Changing a nanobody against Arabidopsis BPS1

The target is the chloroplastic protein BPS1 of Arabidopsis thaliana: ASSISKLVPKEKSDILTVSWMKQAMESLCETHNGIKTLITDLELPVSDWEDKWVDVYLDISVKLLDLCNAFSSELTRLNQGHLLLQFALHNLEANSPQNLSKAQSSLDSWKQHIVSKNPRIENCRAILSSLVQTLNLPKVKNSAKGKVLMRALYGVKVKTLYISGVFAAAFSGSSQNLMYLTVSNELPWAQSFMEVQNTMNAEIKNIFLSDGLTVLKELEAVASGVKKLYPAIQQGSIDPISLQPLKDSVTELSNGIDLVSKEVDCFFKILLSGRDTLLENLRSMGASTLQATSPKKAAGKNYRGF

The starting nanobody, numbered sequentially along its chain, is: EVQLVESGGGLVQPGGSLRLSCAASGFTFSSYWMSWVRQAPGKGLEWVATIKQDGSEKDYVDSVKGRFTISRDNAKKSLYLQMNSLRAEDTAVYYCARVPDWSLWFDYRGQGTLVTVSS

Predicted complex (target, then binder):
Amino acid sequence: ASSISKLVPKEKSDILTVSWMKQAMESLCETHNGIKTLITDLELPVSDWEDKWVDVYLDISVKLLDLCNAFSSELTRLNQGHLLLQFALHNLEANSPQNLSKAQSSLDSWKQHIVSKNPRIENCRAILSSLVQTLNLPKVKNSAKGKVLMRALYGVKVKTLYISGVFAAAFSGSSQNLMYLTVSNELPWAQSFMEVQNTMNAEIKNIFLSDGLTVLKELEAVASGVKKLYPAIQQGSIDPISLQPLKDSVTELSNGIDLVSKEVDCFFKILLSGRDTLLENLRSMGASTLQATSPKKAAGKNYRGF
Amino acid sequence: EVQLVESGGGLVQPGGSLRLSCAASGFTFSSYWMSWVRQAPGKGLEWVATIKQDGSEKDYVDSVKGRFTISRDNAKKSLYLQMNSLRAEDTAVYYCARVPDWSLWFDYRGQGTLVTVSS
Repeated sequence: ASSISKLVPKEKSDILTVSWMKQAMESLCETHNGIKTLITDLELPVSDWEDKWVDVYLDISVKLLDLCNAFSSELTRLNQGHLLLQFALHNLEANSPQNLSKAQSSLDSWKQHIVSKNPRIENCRAILSSLVQTLNLPKVKNSAKGKVLMRALYGVKVKTLYISGVFAAAFSGSSQNLMYLTVSNELPWAQSFMEVQNTMNAEIKNIFLSDGLTVLKELEAVASGVKKLYPAIQQGSIDPISLQPLKDSVTELSNGIDLVSKEVDCFFKILLSGRDTLLENLRSMGASTLQATSPKKAAGKNYRGF
Repeated sequence: EVQLVESGGGLVQPGGSLRLSCAASGFTFSSYWMSWVRQAPGKGLEWVATIKQDGSEKDYVDSVKGRFTISRDNAKKSLYLQMNSLRAEDTAVYYCARVPDWSLWFDYRGQGTLVTVSS
């Protein structure tokens, strides 16, 4: 509950910022490190609650690795657009008619680039839908430890799904990926989560109703700065002092994308490491019943990373 | 098939020099602007230098002006970057990039060559 509450920024207008996305991904890294530590400390699997916890973890983790790859793909795409901004700013400083023409062309290309669809982000809806379809709290018989662990994993899945849905919505520019999860009322954190989800979704929908070029705040700040410069570019005269706000917003965007990319990579590594540890533990427990892995996981023993 | 193959990277001390080369194939090299872009560890791509089809126009990011020289040899289908007075902040993977027009939006790049500037 406390971890979920920290997702709500102090200023609600900061929800779809690159800074918030960095913080949200850090929170997922912390949460999933907890599961990885649990796998290690309990030397999973434990026989009295069978493979259900293992199966749930392995199914979630492979789909989350696919989401991380999609998010990294989009961050890379946005970073490639940074070259167009750098070239434009260089030419705006030179301020000759030929240089201003080059700058305008680069800025036009940048605007087309940031509104382009990324097929890997468009595919995130299918991945998230699959995760939602399996979002349930399995009953665990005859094990108090198994019940506690399945409830913990359920909470991790809910948090991860919600944050991943917000990322997918932000990157796609479409509220279709925004999650409206219903969670089991028997869990003590369920009410707090529903309140956080309702608060955040209301603010996110308000941001989607704005008429900006994009929904990411730092990216929209650059777009706004570009729009303000177009009349001066067309008139052939740029005051060098008037460039500084755009230069600052371009730097802020670039640094933010780098930081989010680092956290997505960190999350990917945590998921992969936890998955590898569990699979190694299953192999070392003996060979006579290979059913310790789910049929899905036994059939699909490959990584989707890289 | 368009191919761009960078070479010449390595470990060098601050103040040292390196010359990067890029061998191009699979397209009419002399019809395209060419660029060098770089990526420092954990950072995004940064434009470094651009050269016109006939070599008559060159441009550089401010941080490398006076230290780096871009050149091309259209007969050998090769692009070069002479890097002098190297600094720690020049450490990056350097990519050769084909630019269909002068807008820096490249449509192909090579695998990159690593330059490490460290004492």

Every structure and every effect on binding described here comes from computation, not experiment.

In the starting binder, D59 in CDR2 hydrogen-bonds to the target's H90. In CDR3, W105 lies against target Q80, L84 and H113, and F106 against L83. If we swap in D59→Y, W105→V and F106→I, does the binder hold on any differently? Yes, its predicted hold is far weaker, and it cannot be placed reliably on the target. Losing two aromatic rings and a hydrogen-bonding carboxylate probably strips away useful contacts, though no single change can be blamed.

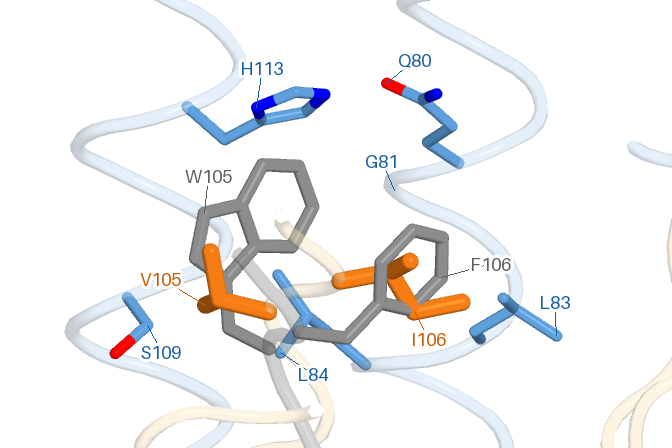
W105→V and F106→I near target Q80, L83, L84 and H113, with old side chains gray, new ones orange and target residues blue. Each close-up shows one of several predicted models, with close polar atoms joined by dashes; the text follows the consensus of the predictions, so the two can differ.

Binder V99 makes no lasting contact with the target, while L104 rests on target F87. Does a mutant with V99→Y and L104→G bind more tightly or more loosely than the starting design? More loosely, by prediction, and its placement is too uncertain to read contacts from. A bulky tyrosine might disturb CDR3, but its effect cannot be separated here from the glycine's.

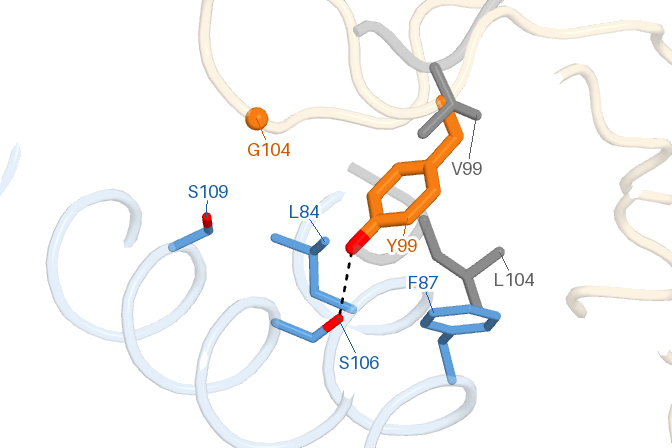
L104→G and V99→Y near target L84, F87, S106 and S109, with the old binder laid onto the new pose.

Would V99→L and L104→A, at the same two positions, be expected to raise or lower binding? Most likely neither, so the starting design stays. L99 has no stable partner on the target, and A104 still reaches target F87, which suggests that a long side chain is unnecessary there.

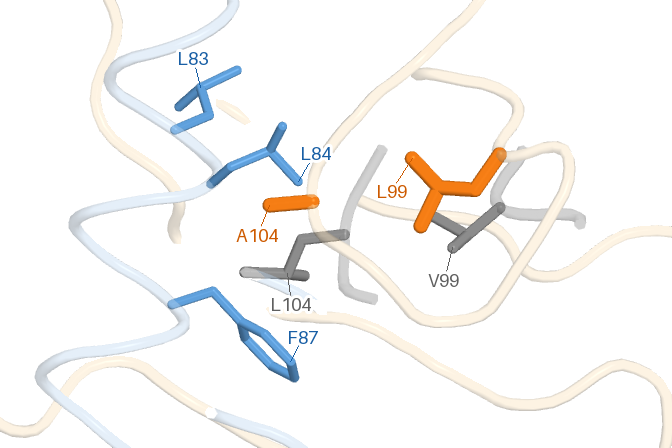
L104→A and V99→L beside target L83, L84 and F87.

In the binder's framework, V61 has no regular target contact, and D62 sits near target E93, another negative charge. How would V61→A and D62→A, together with L104→G beside target F87, alter engagement? They strengthen predicted engagement, and this mutant becomes the best design so far. Neither alanine holds a contact, and G104 only grazes target L83 and F87. Relief of charge repulsion could help, as could a loop that settles more easily with glycine.

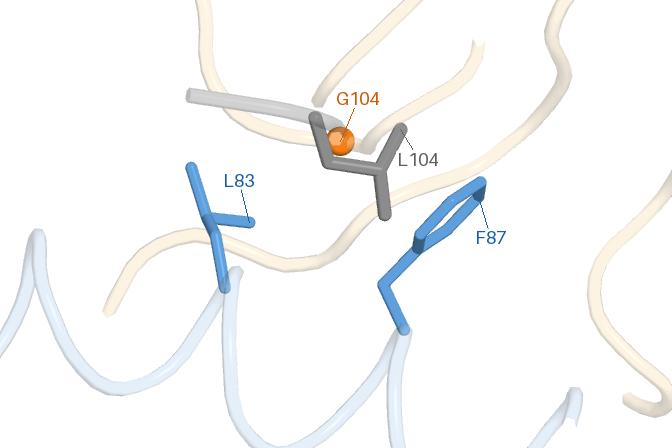
L104→G beside target L83 and F87.

Binder A61, A62 and V99 all lack a settled target contact. Weaker or stronger: the best design so far with A61→V, A62→D and V99→L? Neither, in the prediction, and the changes are not kept. D62 is again close to target E93, while V61 and L99 form no lasting contacts. Since the like charges return without evident cost, G104 looks the likelier source of the previous gain, although it is not tested alone.

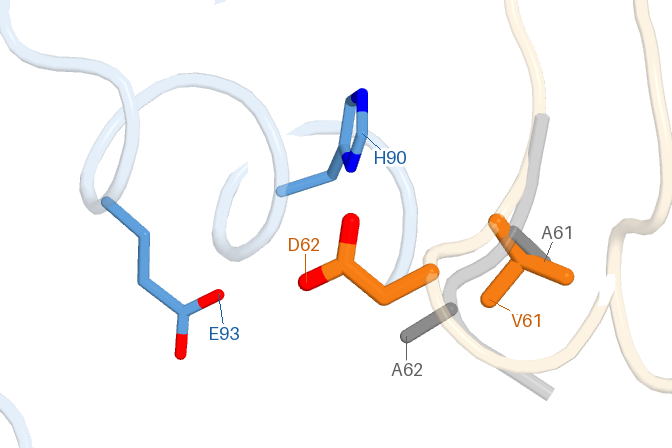
A62→D and A61→V near target H90 and E93.

In CDR3, W102 leans on target F87 and K102, G104 skims L83 and F87, and W105 meets Q80, L84 and H113. With W102→D, G104→F and W105→Y, does the binder hold on any differently? Yes, its modelled hold slips slightly. D102 only brushes target F87, K102 and S105, while F104 rests on F87. Y105 touches target L84 and hydrogen-bonds to H113 but loses Q80, and binder S103 now meets target S105. These new contacts apparently fall just short of making up for the lost tryptophan surface or glycine flexibility.

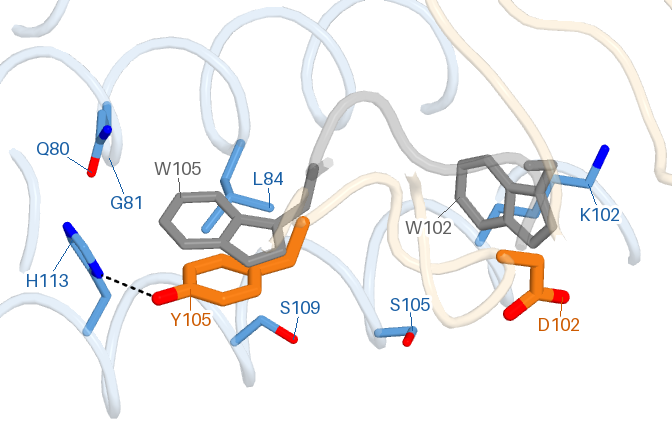
W105→Y and W102→D among target Q80, L84, K102, S105 and H113.

Binder S35 in CDR1, like A61 and V99, has no consistent target contact. Does the mutant with S35→H, A61→V and V99→A bind more tightly or more loosely than the best design so far? More tightly, as computed, and all three changes carry forward. None of the new residues holds a target contact either, so contacts do not explain the gain. A larger residue at 35 and a smaller one at 99 may adjust how CDR3 is supported.

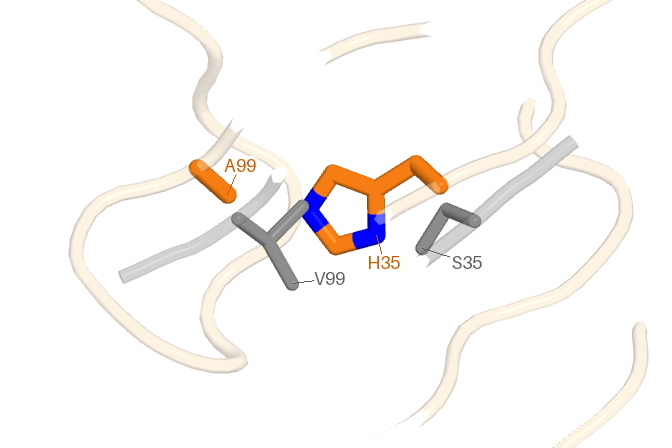
S35→H and V99→A, with no target residue close enough to draw.

K52 in CDR2 and A99 and D101 in CDR3 also lack stable partners on the target. Would K52→N, A99→G and D101→Y be expected to raise or lower binding? Lower it, and by a wide margin. The replacements make no lasting contacts, leaving the cause unclear. One possibility is that trading a small, charged aspartate for a large ring reshapes the loop carrying binder W105 and F106.

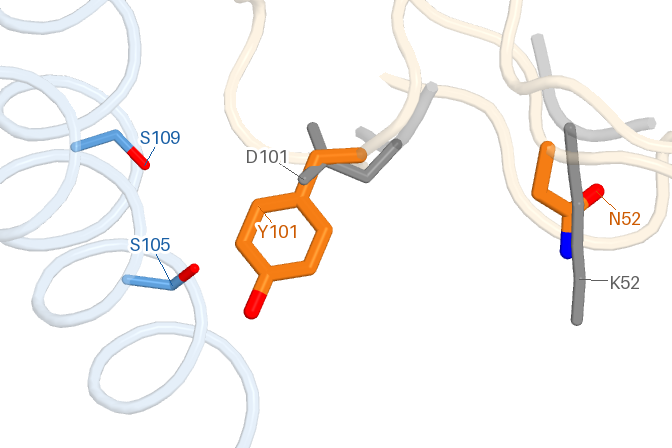
D101→Y and K52→N, with target S105 and S109.

Binder W33 in CDR1 has no regular target contact either. How would W33→Y, joined to K52→N and A99→G, alter engagement? Modelled engagement strengthens, making this the best design so far. The new residues gain no firm contacts. The binder even loses the salt bridge from E57 to target K102 and the backbone hydrogen bond from S103 to target S106, so the benefit is presumably indirect. Because N52 and G99 appear in both this mutant and the previous one, D101→Y becomes the main suspect for that large loss.

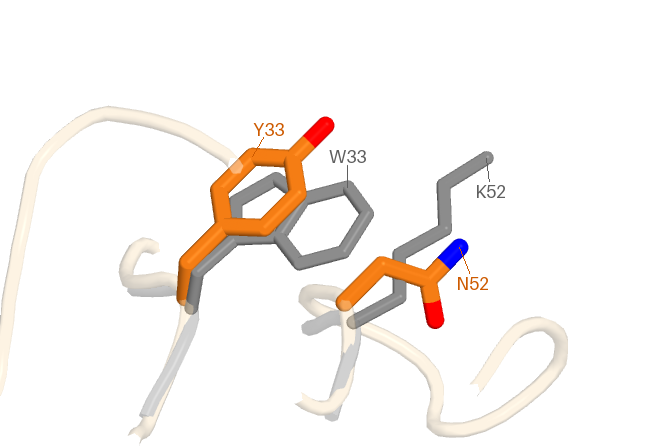
W33→Y and K52→N, with no target residue near enough to show.

Y108, at the end of CDR3, does not consistently touch the target. Weaker or stronger: the binder with Y108→L? Neither, according to the prediction, and tyrosine stays. Leucine finds no steady partner either, so an aromatic ring seems optional here.

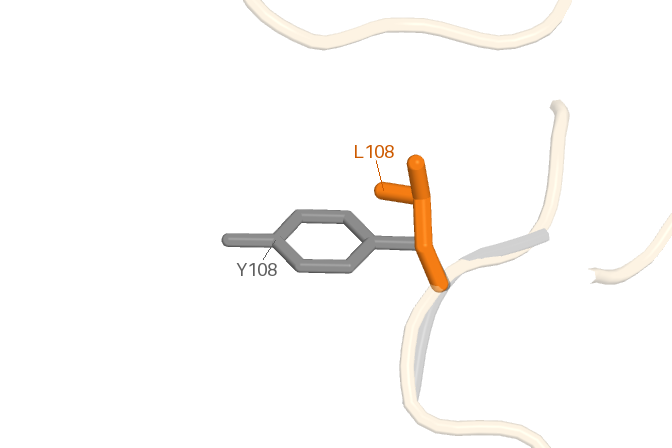
Y108→L, with no target residue within drawing range.

Binder W102 still lies against target F87 and K102. If we swap in W102→D alone, does the hold differ? Not really: it is predicted to be about the same, and tryptophan is retained. D102 only grazes target F87, K102 and S105. Elsewhere, binder E57 and S103 regain their bonds to target K102 and S106, and binder L45 settles against target N79, perhaps offsetting the lost ring. The earlier slight loss involving D102 thus more likely reflects G104→F, W105→Y or the combination.

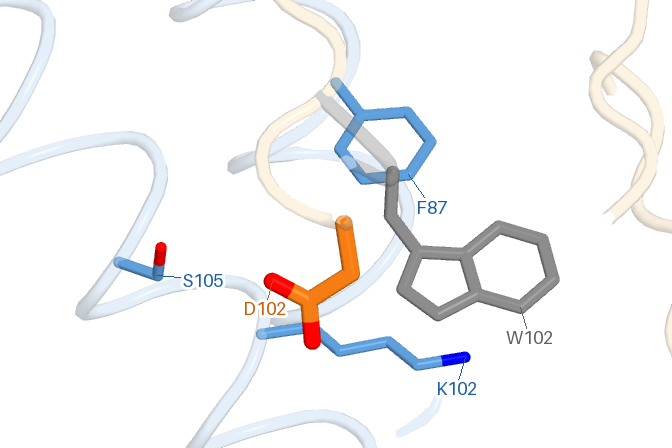
W102→D beside target F87, K102 and S105.

Neither Y33 nor A62 of the binder keeps a target contact. Does the mutant with Y33→W and A62→S bind more tightly or more loosely? It is computed to bind about as well, and is not adopted. W33 has no stable partner, S62 brushes target H90, and binder E57 again pairs with target K102. That salt bridge appears to be a poor guide to the outcome.

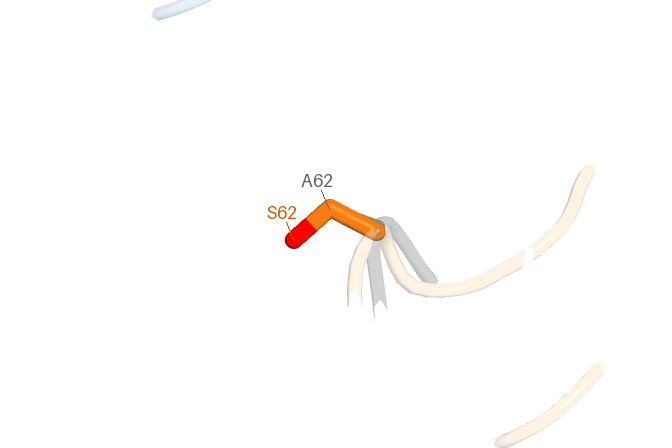
A62→S, with no target residue close enough to draw.

Would Y33→W and Y108→L, replacing two binder tyrosines without lasting target contacts, be expected to raise or lower binding? They would likely leave it unchanged, and both tyrosines remain. Neither replacement engages the target, although binder L45 meets target N79, E57 pairs with target K102, and R109 hydrogen-bonds to the backbone of target F306. With tryptophan again tolerated at 33, the earlier gain may owe more to N52 and G99 than to Y33.

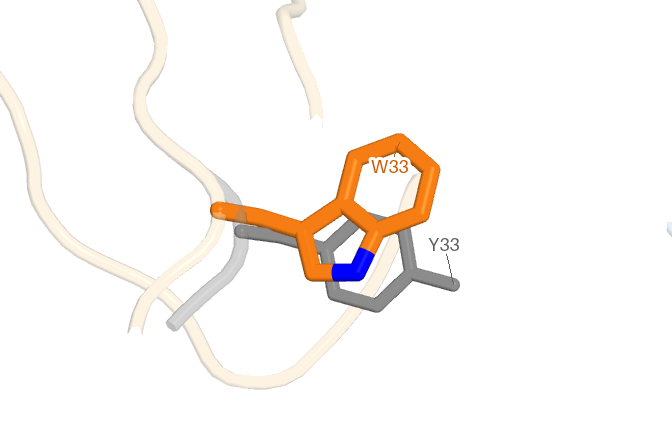
Y33→W, with no target residue near enough to show.

How would Y33→F, which removes only the hydroxyl from a binder residue with no regular target contact, alter engagement? Predicted engagement stays about level, so the change is not kept. F33 makes no lasting contact, while binder L45 comes to rest on target N79. The hydroxyl seems dispensable.

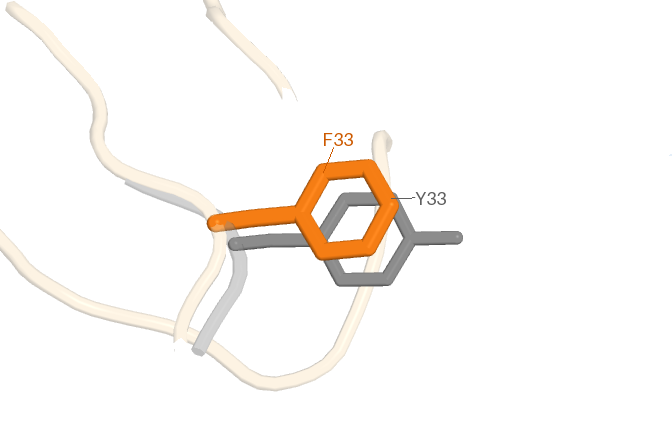
Y33→F, with no target residue within drawing range.

The best design overall carries W33→Y, S35→H, K52→N, D62→A, V99→G and L104→G. It is predicted to bind far better than the start, with moderate confidence in its modelled interface. Its sequence is: EVQLVESGGGLVQPGGSLRLSCAASGFTFSSYYMHWVRQAPGKGLEWVATINQDGSEKDYVASVKGRFTISRDNAKKSLYLQMNSLRAEDTAVYYCARGPDWSGWFDYRGQGTLVTVSS

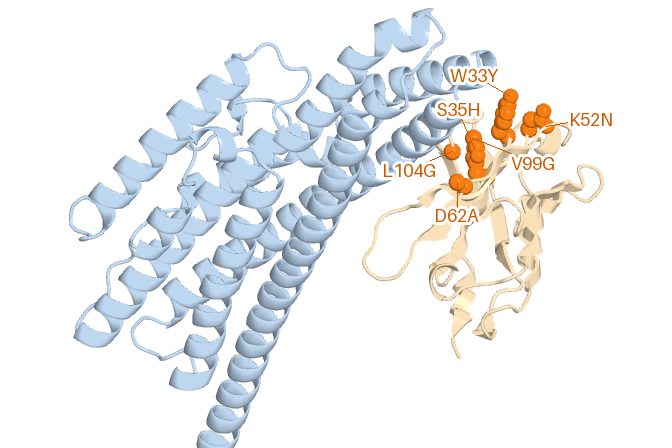
The final complex, with the target pale blue, the binder pale orange and side chains that differ from the start as orange spheres.

The predictions favor a binder that covers the target's helical patch of L83, L84 and F87 with nonpolar side chains. In the framework, V37 and L45 lie on target L83, and W47 on F87 and H90. Backbone hydrogen bonds link binder G44 to target D258, L45 to N79 and Q86, and W47 to Q86, while binder D59 offers a polar partner to H90. In CDR3, aromatic W105 and F106 cover target Q80, L83 and L84, and W102 and S103 meet F87, though aspartate does about as well at 102.

Around those contacts, the predictions favor small residues at binder positions 99 and 104, ideally glycine, in company with H35 and N52, and accept any of the three aromatics tried at 33. They disfavor replacing D59, W105 and F106 together, and point against tyrosine at 99 or 101, although each of these warnings comes from a mutant with several changes.